Scientist: The target is a DNA/RNA-binding protein Alba-like domain-containing protein: MDYIKMQESTNKFNETPFLVNNEPVMITALEVLSILGNTDEISIKGKGETCPNTVAVANIITENILKGKSKTGKIIVDSDITDDGYMISTIEIIIKKIN

The starting nanobody, numbered sequentially along its chain, is: QVQLQESGGGLVQAGGSLRLSCAASGRTFSILLMGWYRQAPGKEREFVATILRDGGTYYADSVKGRFTISRDNAKNTVYLQMNSLKPEDTAVYYCAAFTYEDDDGRPSPHYFSIYWGQGTQVTVSS

Co-folded model of the target and the binder:
């Protein structure tokens, strides 16, 4: 119930999502943290094999590095079509600074 | 493995200053950031300040302008200079090191390790 309500459309001011790749999740978390130094929130997105990495990066930031000072916002589970015509799963997670 | 040794806590009057130190030893080359966290009785551990390997720093809003994190790379030591201390800063302060390797020193895209010190008490009296 509450999860579905949290999937409200994003603000039109949101930037292109940060695409999570196959780098170690701690390295990716530092890149995301650097961007959060200059903004109130960031969207991170994973596709296929990087969906678990995307969840891990969000958790590293919200439950570890910035514990008590950040949270996950909207989470979007969806799919995309590859150039080869295959469907792959995606996840997009909003990370917000709080105080 | 990474070992962290904290020092510098104590009792201080409101408005006073303390400097915490955290010396890291062991496999320190894998450390990507070090930081300070605090936990008051009955509360969850919360972020205070962090310093990244490239020198970037981040602070909780409640300590900005009063606390400064810094690092001495030659000594593998981070410091937290705490000025203008308030009673609400009373807590056990913990140093943490975040690495890209697991406990066995193996790099992994899905795993990381967090090493914690034993904590140092900071008490700020009115």
């Amino acid at each position: 119930m509450d999860y579905i309500k949290m999937q409200e459309s994003t603000n039109k001011f949101n930037e292109t999502p940060f695409l999570v790749n196959n780098e170690p999740v701690m390295i990716t978390a530092l890149e995301v943290l650097s961007i959060l130094g200059n903004t109130d929130e960031i969207s991170i997105k994973g596709k296929g094999e990087t969906c678990p990495n995307t969840v891990a990066v969000a958790n590293i930031i919200t439950e570890n590095i910035l514990k008590g000072k950040s949270k996950t916002g909207k989470i979007i589970v969806d799919s995309d079509i590859t150039d080869d015509g295959y469907m792959i799963s995606t996840i997009e997670i909003i990370i917000k600074k709080i105080n | 493995q990474v070992q962290l040794q904290e020092s510098g806590g104590g009792l201080v009057q409101a408005g006073g200053s303390l400097r915490l130190s955290c010396a890291a030893s062991g496999r320190t080359f894998s450390i990507l950031l070090m930081g300070w966290y605090r936990q008051a009785p009955g509360k969850e551990r919360e972020f205070v300040a962090t310093i990244l390997r490239d020198g970037g720093t981040y602070y909780a809003d409640s300590v900005k302008g009063r606390f400064t994190i810094s690092r001495d790379n030659a000594k593998n030591t981070v410091y937290l200079q705490m000025n203008s201390l308030k009673p609400e800063d009373t807590a056990v302060y913990y140093c943490a090191a975040f690495t890209y390797e697991d406990d066995d020193g193996r790099p992994s895209p899905h795993y990381f390790s967090i090493y914690w010190g034993q904590g140092t008490q900071v008490t700020v009296s009115s």

Colleague: Every structure and outcome here is computed, and none has been confirmed by experiment.

Scientist: Nanobody Ile114, in CDR3, rests against target Asn64. Ile114 to Glu: good idea or bad idea for binding?

Colleague: Good idea, predicted affinity rises. Glu114 hydrogen-bonds to Asn64, whose amide probably suits a polar partner better than a hydrocarbon. This mutant becomes the parent sequence.

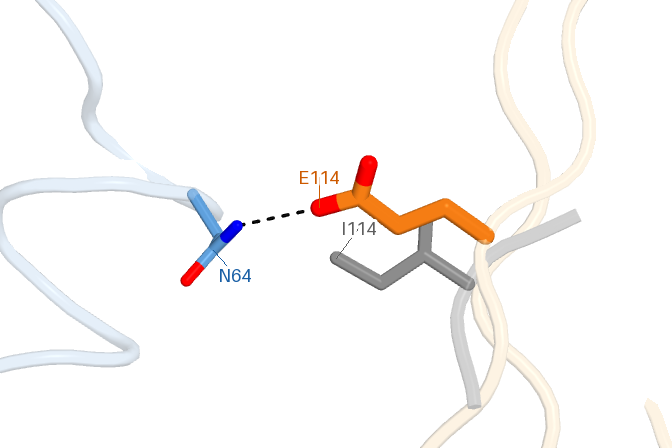
Ile114 to Glu beside target Asn64, with the old side chain gray, the new one orange and target residues blue. Throughout, dashed lines are the polar contacts of just the one model drawn; some don't hold up in repeat predictions, and the text doesn't count them.

Scientist: Nanobody Tyr58 touches target Leu33, Ser34 and Gly37; Tyr100 touches target Pro24; Tyr111 touches target Val25, Ala56 and Ile60. Does combining Tyr58 to Asn, Tyr100 to Leu and Tyr111 to Ser lose affinity?

Colleague: Yes, much of the predicted affinity is lost, and no reliable complex emerges. Removing three rings probably strips away packing surface.

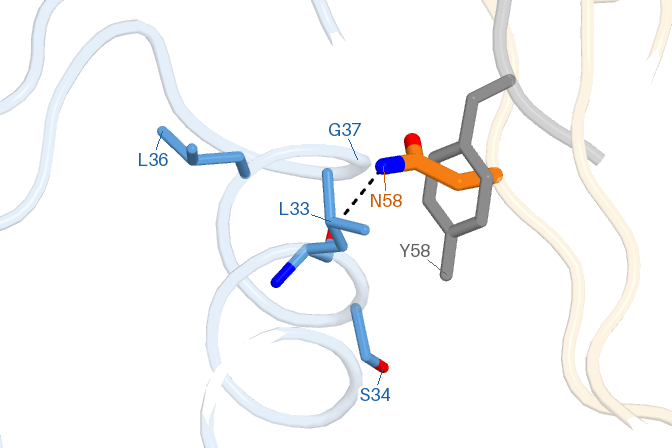
Tyr58 to Asn near target Leu33, Ser34, Leu36 and Gly37.

Scientist: If the parent sequence acquires only Tyr58 to Asp, at that same patch around target Leu33, which way would binding move?

Colleague: Sharply downward, the prediction says, with no dependable placement. A short, charged side chain may be a poor substitute for a ring against leucine.

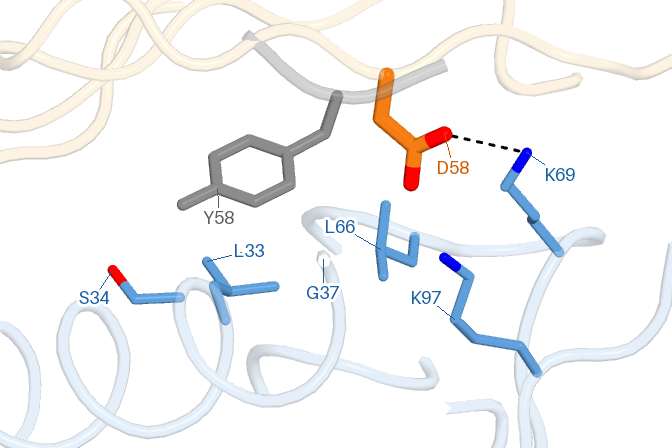
Tyr58 to Asp near target Leu33, Ser34 and Gly37.

Scientist: The nanobody's own Leu33 grazes target Met26, Leu30 and Ile65. Its Tyr111 and Phe112 share target Ile60, with Phe112 also on target Met26 and Asn64. Does a mutant with Leu33 to Ile, Tyr111 to Arg and Phe112 to Ser retain less affinity?

Colleague: Yes, far less is predicted, and its position is uncertain. Losing two aromatics from a largely nonpolar surface is a plausible cause.

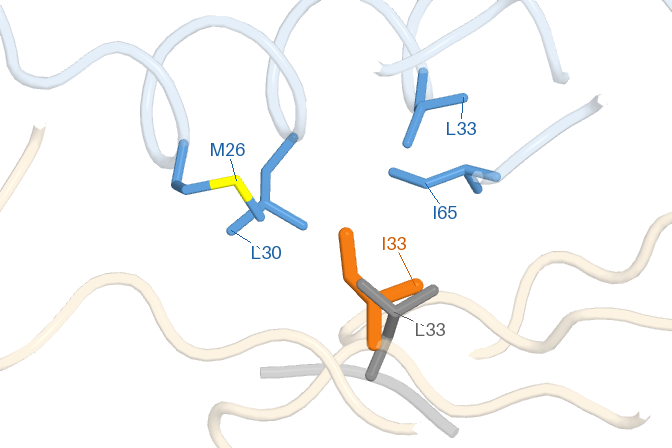
Nanobody Leu33 to Ile near target Met26, Leu30 and Ile65.

Scientist: Nanobody Phe98 lies against target Met26, Asn64 and Ile65, while Tyr58 meets target Leu33 and Glu114 bonds to target Asn64. Do Tyr58 to Phe, Phe98 to Met and Glu114 to Tyr together help or hurt?

Colleague: They hurt predicted binding badly. Without a trustworthy structure, I can't apportion the blame.

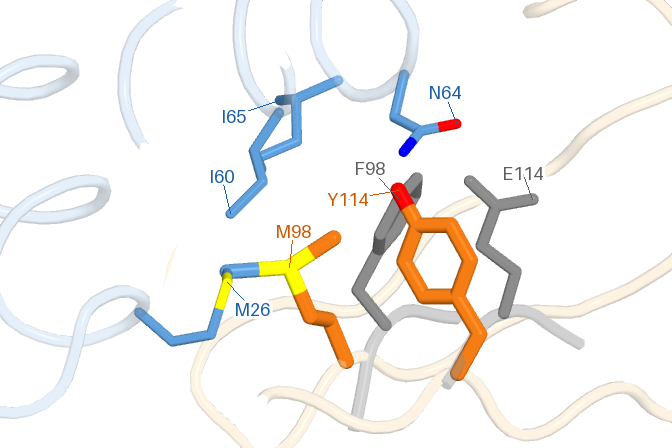
Phe98 to Met and Glu114 to Tyr near target Met26, Asn64 and Ile65.

Scientist: Does Phe98 to Tyr alone, against those same three target residues, compromise recognition?

Colleague: No, predicted recognition is essentially unaffected. Tyrosine keeps the same partners, suggesting room for its hydroxyl. The parent sequence keeps Phe98.

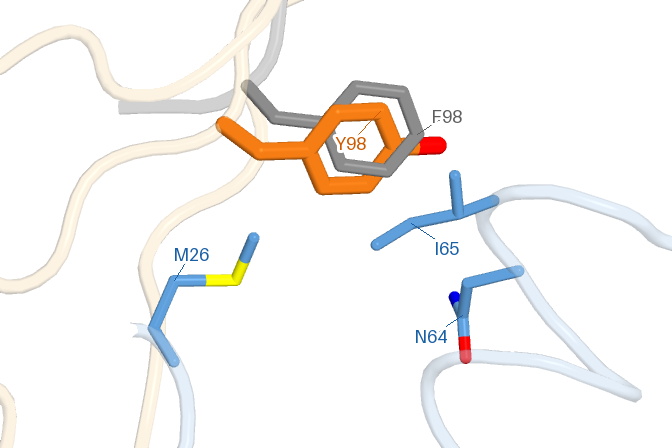
Phe98 to Tyr beside target Met26, Asn64 and Ile65.

Scientist: Nanobody Tyr111 sits on target Val25, Ala56 and Ile60. Is Tyr111 to Trp a good idea or a bad one?

Colleague: A bad one in this parent sequence: predicted binding drops steeply. No convincing complex forms, so there are no contacts to explain why.

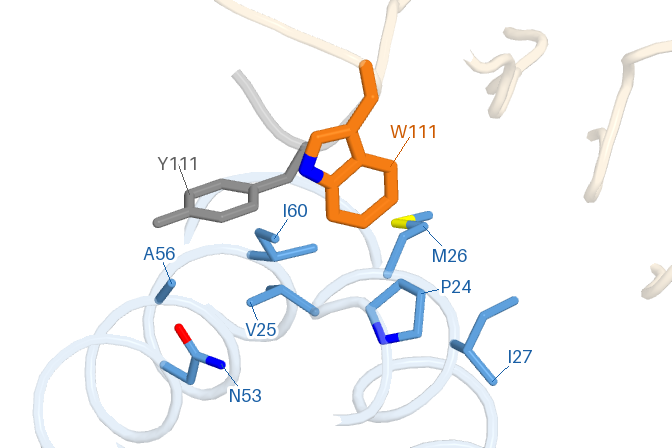
Tyr111 to Trp, overlaid on the parent's pose, near target Val25, Ala56 and Ile60.

Scientist: Take Tyr58 to Phe, Tyr100 to Asn and Tyr111 to Trp, whose tyrosines touch target Leu33, Pro24 and Val25 respectively. Does that mutant lose affinity?

Colleague: No, it gains predicted affinity and becomes the parent sequence. Phe58 nestles among target Leu33, Leu36, Gly37, Leu66 and Lys97, a leucine-rich patch that may suit a ring without a hydroxyl. Asn100 meets target Met26, and Trp111 covers target Val25, Pro52, Asn53 and Ala56. Since Trp111 alone fares badly, its effect seems to depend on its companions, and no single replacement earns the credit.

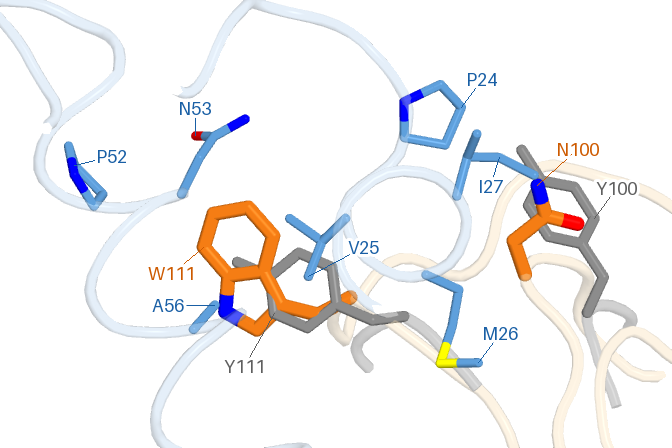
Tyr111 to Trp and Tyr100 to Asn near target Val25, Met26, Pro52 and Asn53.

Scientist: Suppose we change those rings with Phe58 to Arg and Trp111 to Tyr, adding Phe98 to Leu beside target Ile65. Where would binding go?

Colleague: Far downward, by prediction, with no settled arrangement. Putting a charge among leucines could contribute, as could losing the ring at 98.

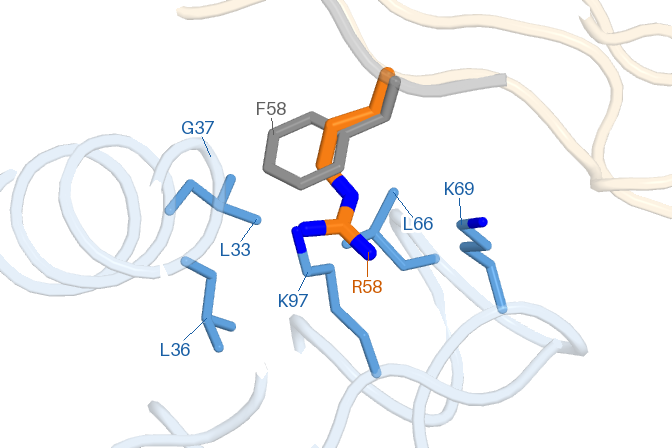
Phe58 to Arg, overlaid on the parent's pose, near target Leu33, Leu36 and Leu66.

Scientist: Nanobody Phe98 and Phe112 both touch target Met26 and Asn64, and Trp111 reaches target Pro52. With Phe98 to Tyr, Trp111 to Tyr and Phe112 to Tyr, is less affinity retained?

Colleague: No, about the same is predicted, and the parent sequence stays. Tyr98 and Tyr112 hydrogen-bond to target Asn64, while Tyr111 keeps only target Val25 and Ala56. The new bonds may offset the reduced packing.

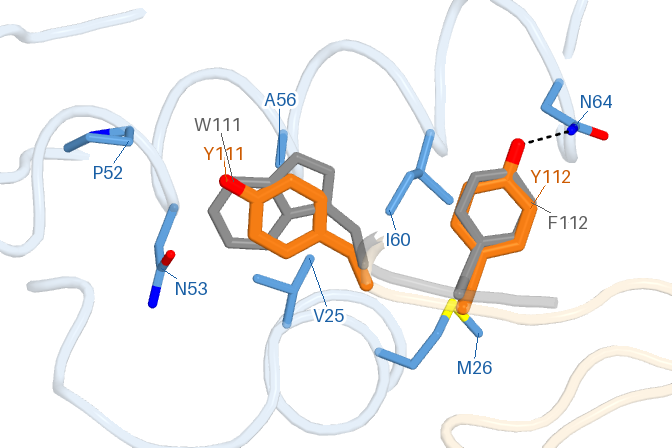
Trp111 to Tyr and Phe112 to Tyr near target Val25, Ala56, Ile60 and Asn64.

Scientist: Nanobody Tyr59 makes a backbone hydrogen bond with target Lys69, and Phe98 and Glu114 both engage target Asn64. Do Tyr59 to Thr, Phe98 to Ser and Glu114 to Asp help or hurt?

Colleague: They hurt greatly in the prediction, leaving the binding geometry unresolved. The shorter side chains at 98 and 114 may fall short of their partners.

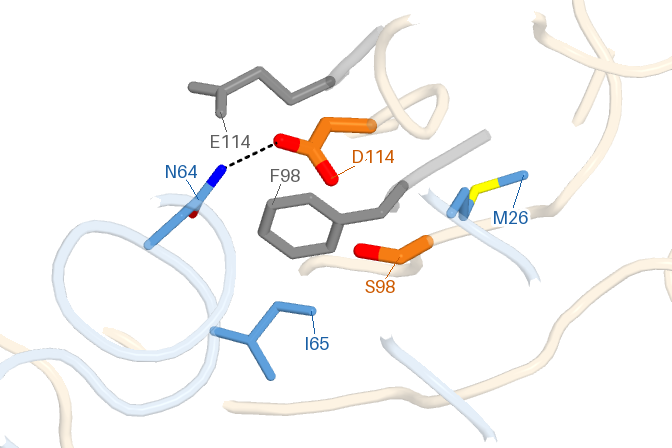
Phe98 to Ser and Glu114 to Asp near target Met26, Asn64 and Ile65.

Scientist: In this parent sequence, Phe98 still contacts target Met26, Asn64 and Ile65. Does Phe98 to Tyr compromise recognition here?

Colleague: No, modelled recognition holds steady. Tyr98 stays against Met26 and Ile65, so either ring seems adequate. It isn't carried forward.

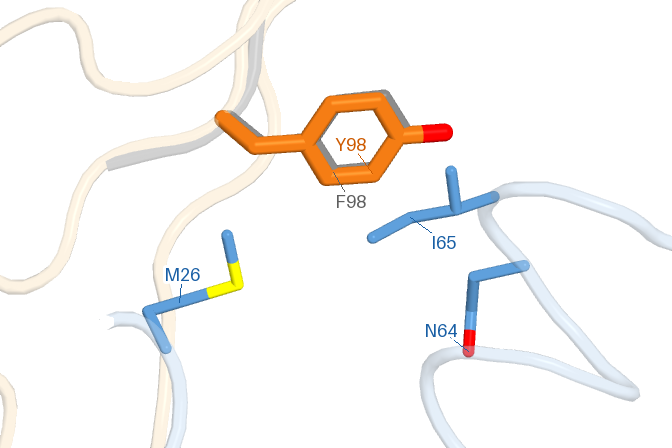
Phe98 to Tyr with target Met26, Asn64 and Ile65.

Scientist: In CDR1, Leu32 presses on target Met26, Ile27 and Leu30. Leu32 to Phe: good idea or bad?

Colleague: Bad; predicted binding falls a long way. Phe32 loses target Ile27, and nanobody Leu52 loses target Leu33 and Ser34. The larger, rigid ring probably fits this helix poorly and shifts the surrounding packing.

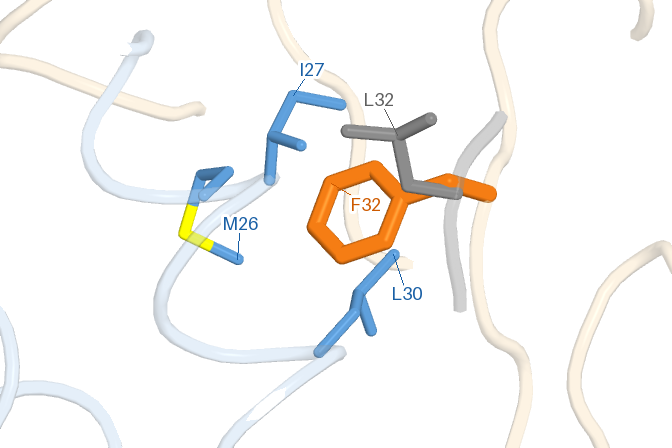
Leu32 to Phe beside target Met26, Ile27 and Leu30.

Scientist: In CDR2, Thr50 only brushes target Leu66. Does the Thr50 to Trp mutant lose affinity?

Colleague: Yes, the computed loss is large. Trp50 reaches target Leu33 and Ile65, but nanobody Leu52 loses the former and nanobody Leu33 the latter. The added bulk seems to displace existing contacts.

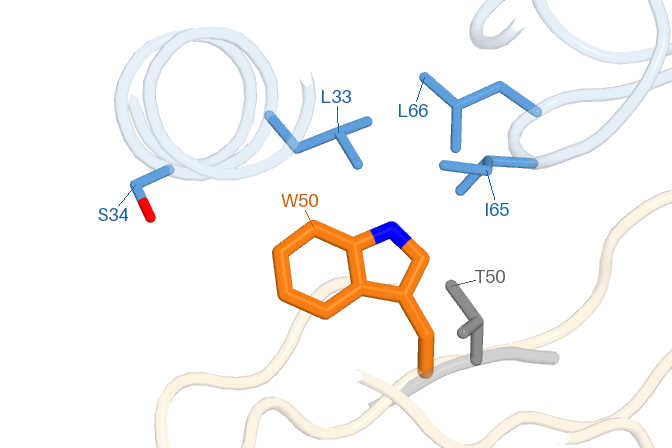
Thr50 to Trp near target Leu33, Ile65 and Leu66.

Scientist: Nanobody Phe98, Phe112 and Glu114 all contact target Asn64. With Phe98 to Tyr, Phe112 to Tyr and Glu114 to Gln, which way would binding move?

Colleague: Probably nowhere; the prediction stays flat and the parent sequence stands. All three new residues hydrogen-bond to Asn64, suggesting that 114 needs no charge here and that extra bonds bring little.

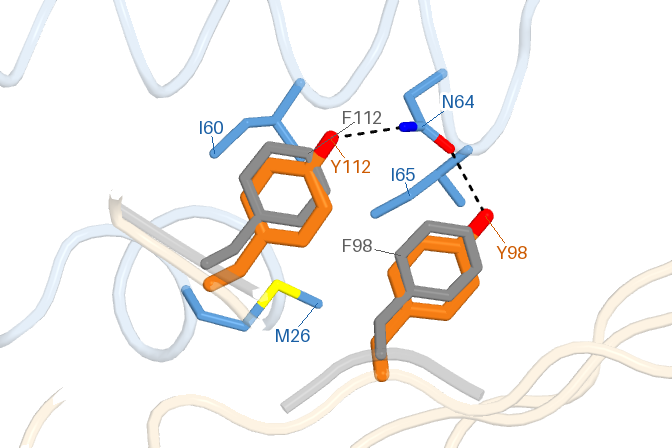
Phe98 to Tyr and Phe112 to Tyr near target Met26, Ile60, Asn64 and Ile65.

Scientist: Nanobody Phe58 occupies the target's leucine patch, while Phe98 and Phe112 share target Met26. Does combining Phe58 to Asn, Phe98 to Trp and Phe112 to Asn leave less affinity?

Colleague: Yes, much less is expected. Trp98 keeps the old partners, and Asn58 bonds to the backbone of target Leu33 and Gly37 but gives up target Leu36, Leu66 and Lys97. Asn112 makes no lasting contact. Lost aromatic packing at 58 and 112 is the likely cost.

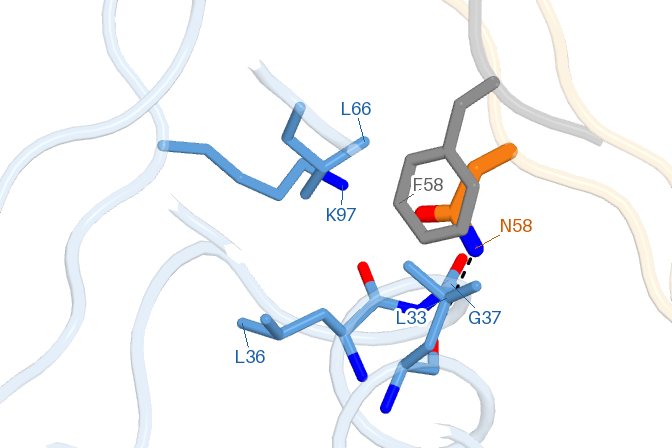
Phe58 to Asn near target Leu33, Leu36, Gly37 and Leu66.

Scientist: Nanobody Leu32 and Leu33 both touch target Leu30. Do Leu32 to Gly and Leu33 to His, with Phe58 to Asn at the leucine patch, compromise recognition?

Colleague: Yes, predicted recognition suffers severely, with no credible docked structure. Removing three hydrophobic side chains may leave too little to grip the helix.

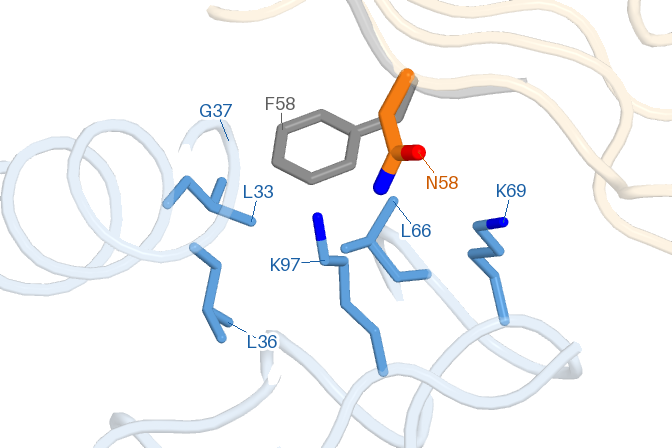
Phe58 to Asn, overlaid on the parent's pose, near target Leu33, Leu36 and Leu66.

Scientist: Nanobody Asn100 and Phe112 touch target Met26, while Pro107 has no consistent partner. Do Asn100 to Asp, Pro107 to Arg and Phe112 to Tyr help or hurt?

Colleague: They hurt modelled binding considerably. Asp100 only skims target Met26 and Ile27, Arg107 finds no steady partner, and Tyr112 bonds to target Asn64. Other mutants tolerate Tyr112, so I suspect the charge beside nonpolar residues or the loss of proline's loop stiffness.

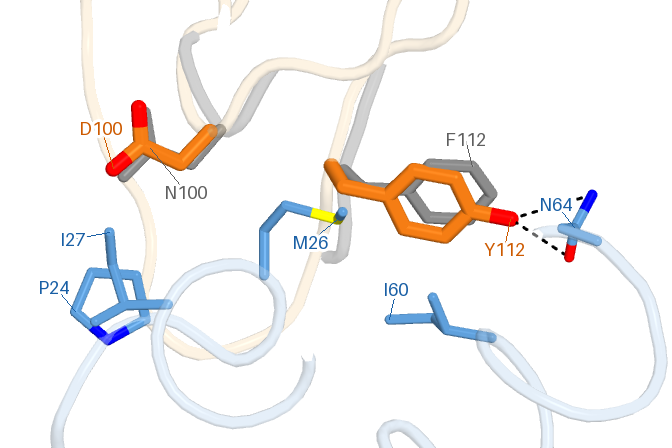
Phe112 to Tyr and Asn100 to Asp near target Met26, Ile27, Ile60 and Asn64.

Scientist: Nanobody Thr99 grazes target Met26, Asn100 rests on it, and Glu114 bonds to target Asn64. Thr99 to Asp, Asn100 to Tyr and Glu114 to Ile: good idea or bad?

Colleague: Bad, with a large predicted drop. Asp99 hardly contacts the target, Tyr100 spreads over target Pro24, Met26 and Ile27, and Ile114 touches Asn64 without the hydrogen bond. Losing that bond may contribute, though nothing here isolates it.

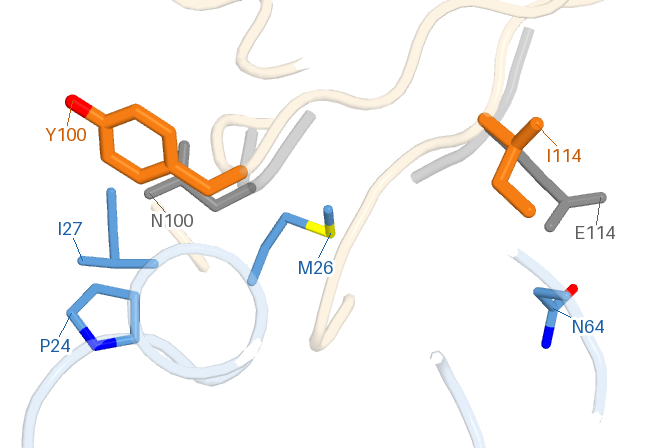
Asn100 to Tyr and Glu114 to Ile near target Pro24, Met26, Ile27 and Asn64.

Scientist: Which design ranks best overall?

Colleague: The one carrying Tyr58 to Phe, Tyr100 to Asn, Tyr111 to Trp and Ile114 to Glu. Its predicted binding is far better than the start's, with moderate confidence in the interface. Its sequence is: QVQLQESGGGLVQAGGSLRLSCAASGRTFSILLMGWYRQAPGKEREFVATILRDGGTFYADSVKGRFTISRDNAKNTVYLQMNSLKPEDTAVYYCAAFTNEDDDGRPSPHWFSEYWGQGTQVTVSS

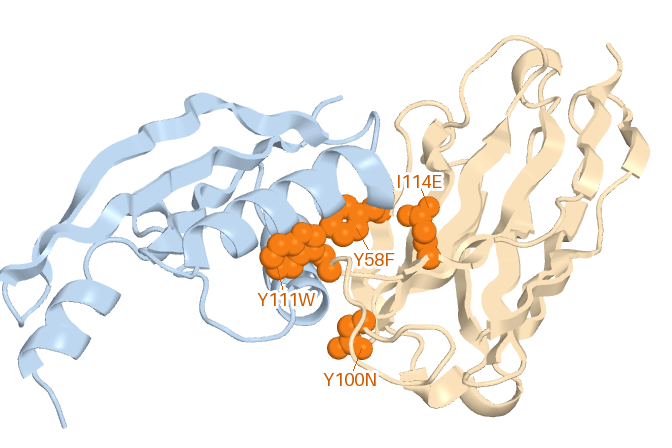
The final complex, with the target pale blue, the nanobody pale orange and side chains that differ from the start as orange spheres.

Scientist: So what does this target want from a binder?

Colleague: The predictions favor well-fitted hydrophobic side chains against its helices. That means nanobody Leu32 on target Met26, Ile27 and Leu30, an aromatic ring at 58 on the leucine patch, and Phe or Tyr at 98 and 112 around target Met26, Ile60 and Ile65, although Tyr112 holds up only alongside Tyr98. They also favor a hydrogen-bonding residue such as Glu at 114 for target Asn64, and an aromatic at 111, where Trp works in the company of Phe58 and Asn100.

They disfavor extra bulk at nanobody positions 32 and 50, charged or small polar residues at 58, and combinations that strip the rings from 98, 111 or 112. Much of that evidence comes from grouped replacements, so each choice needs judging in the sequence that will carry it.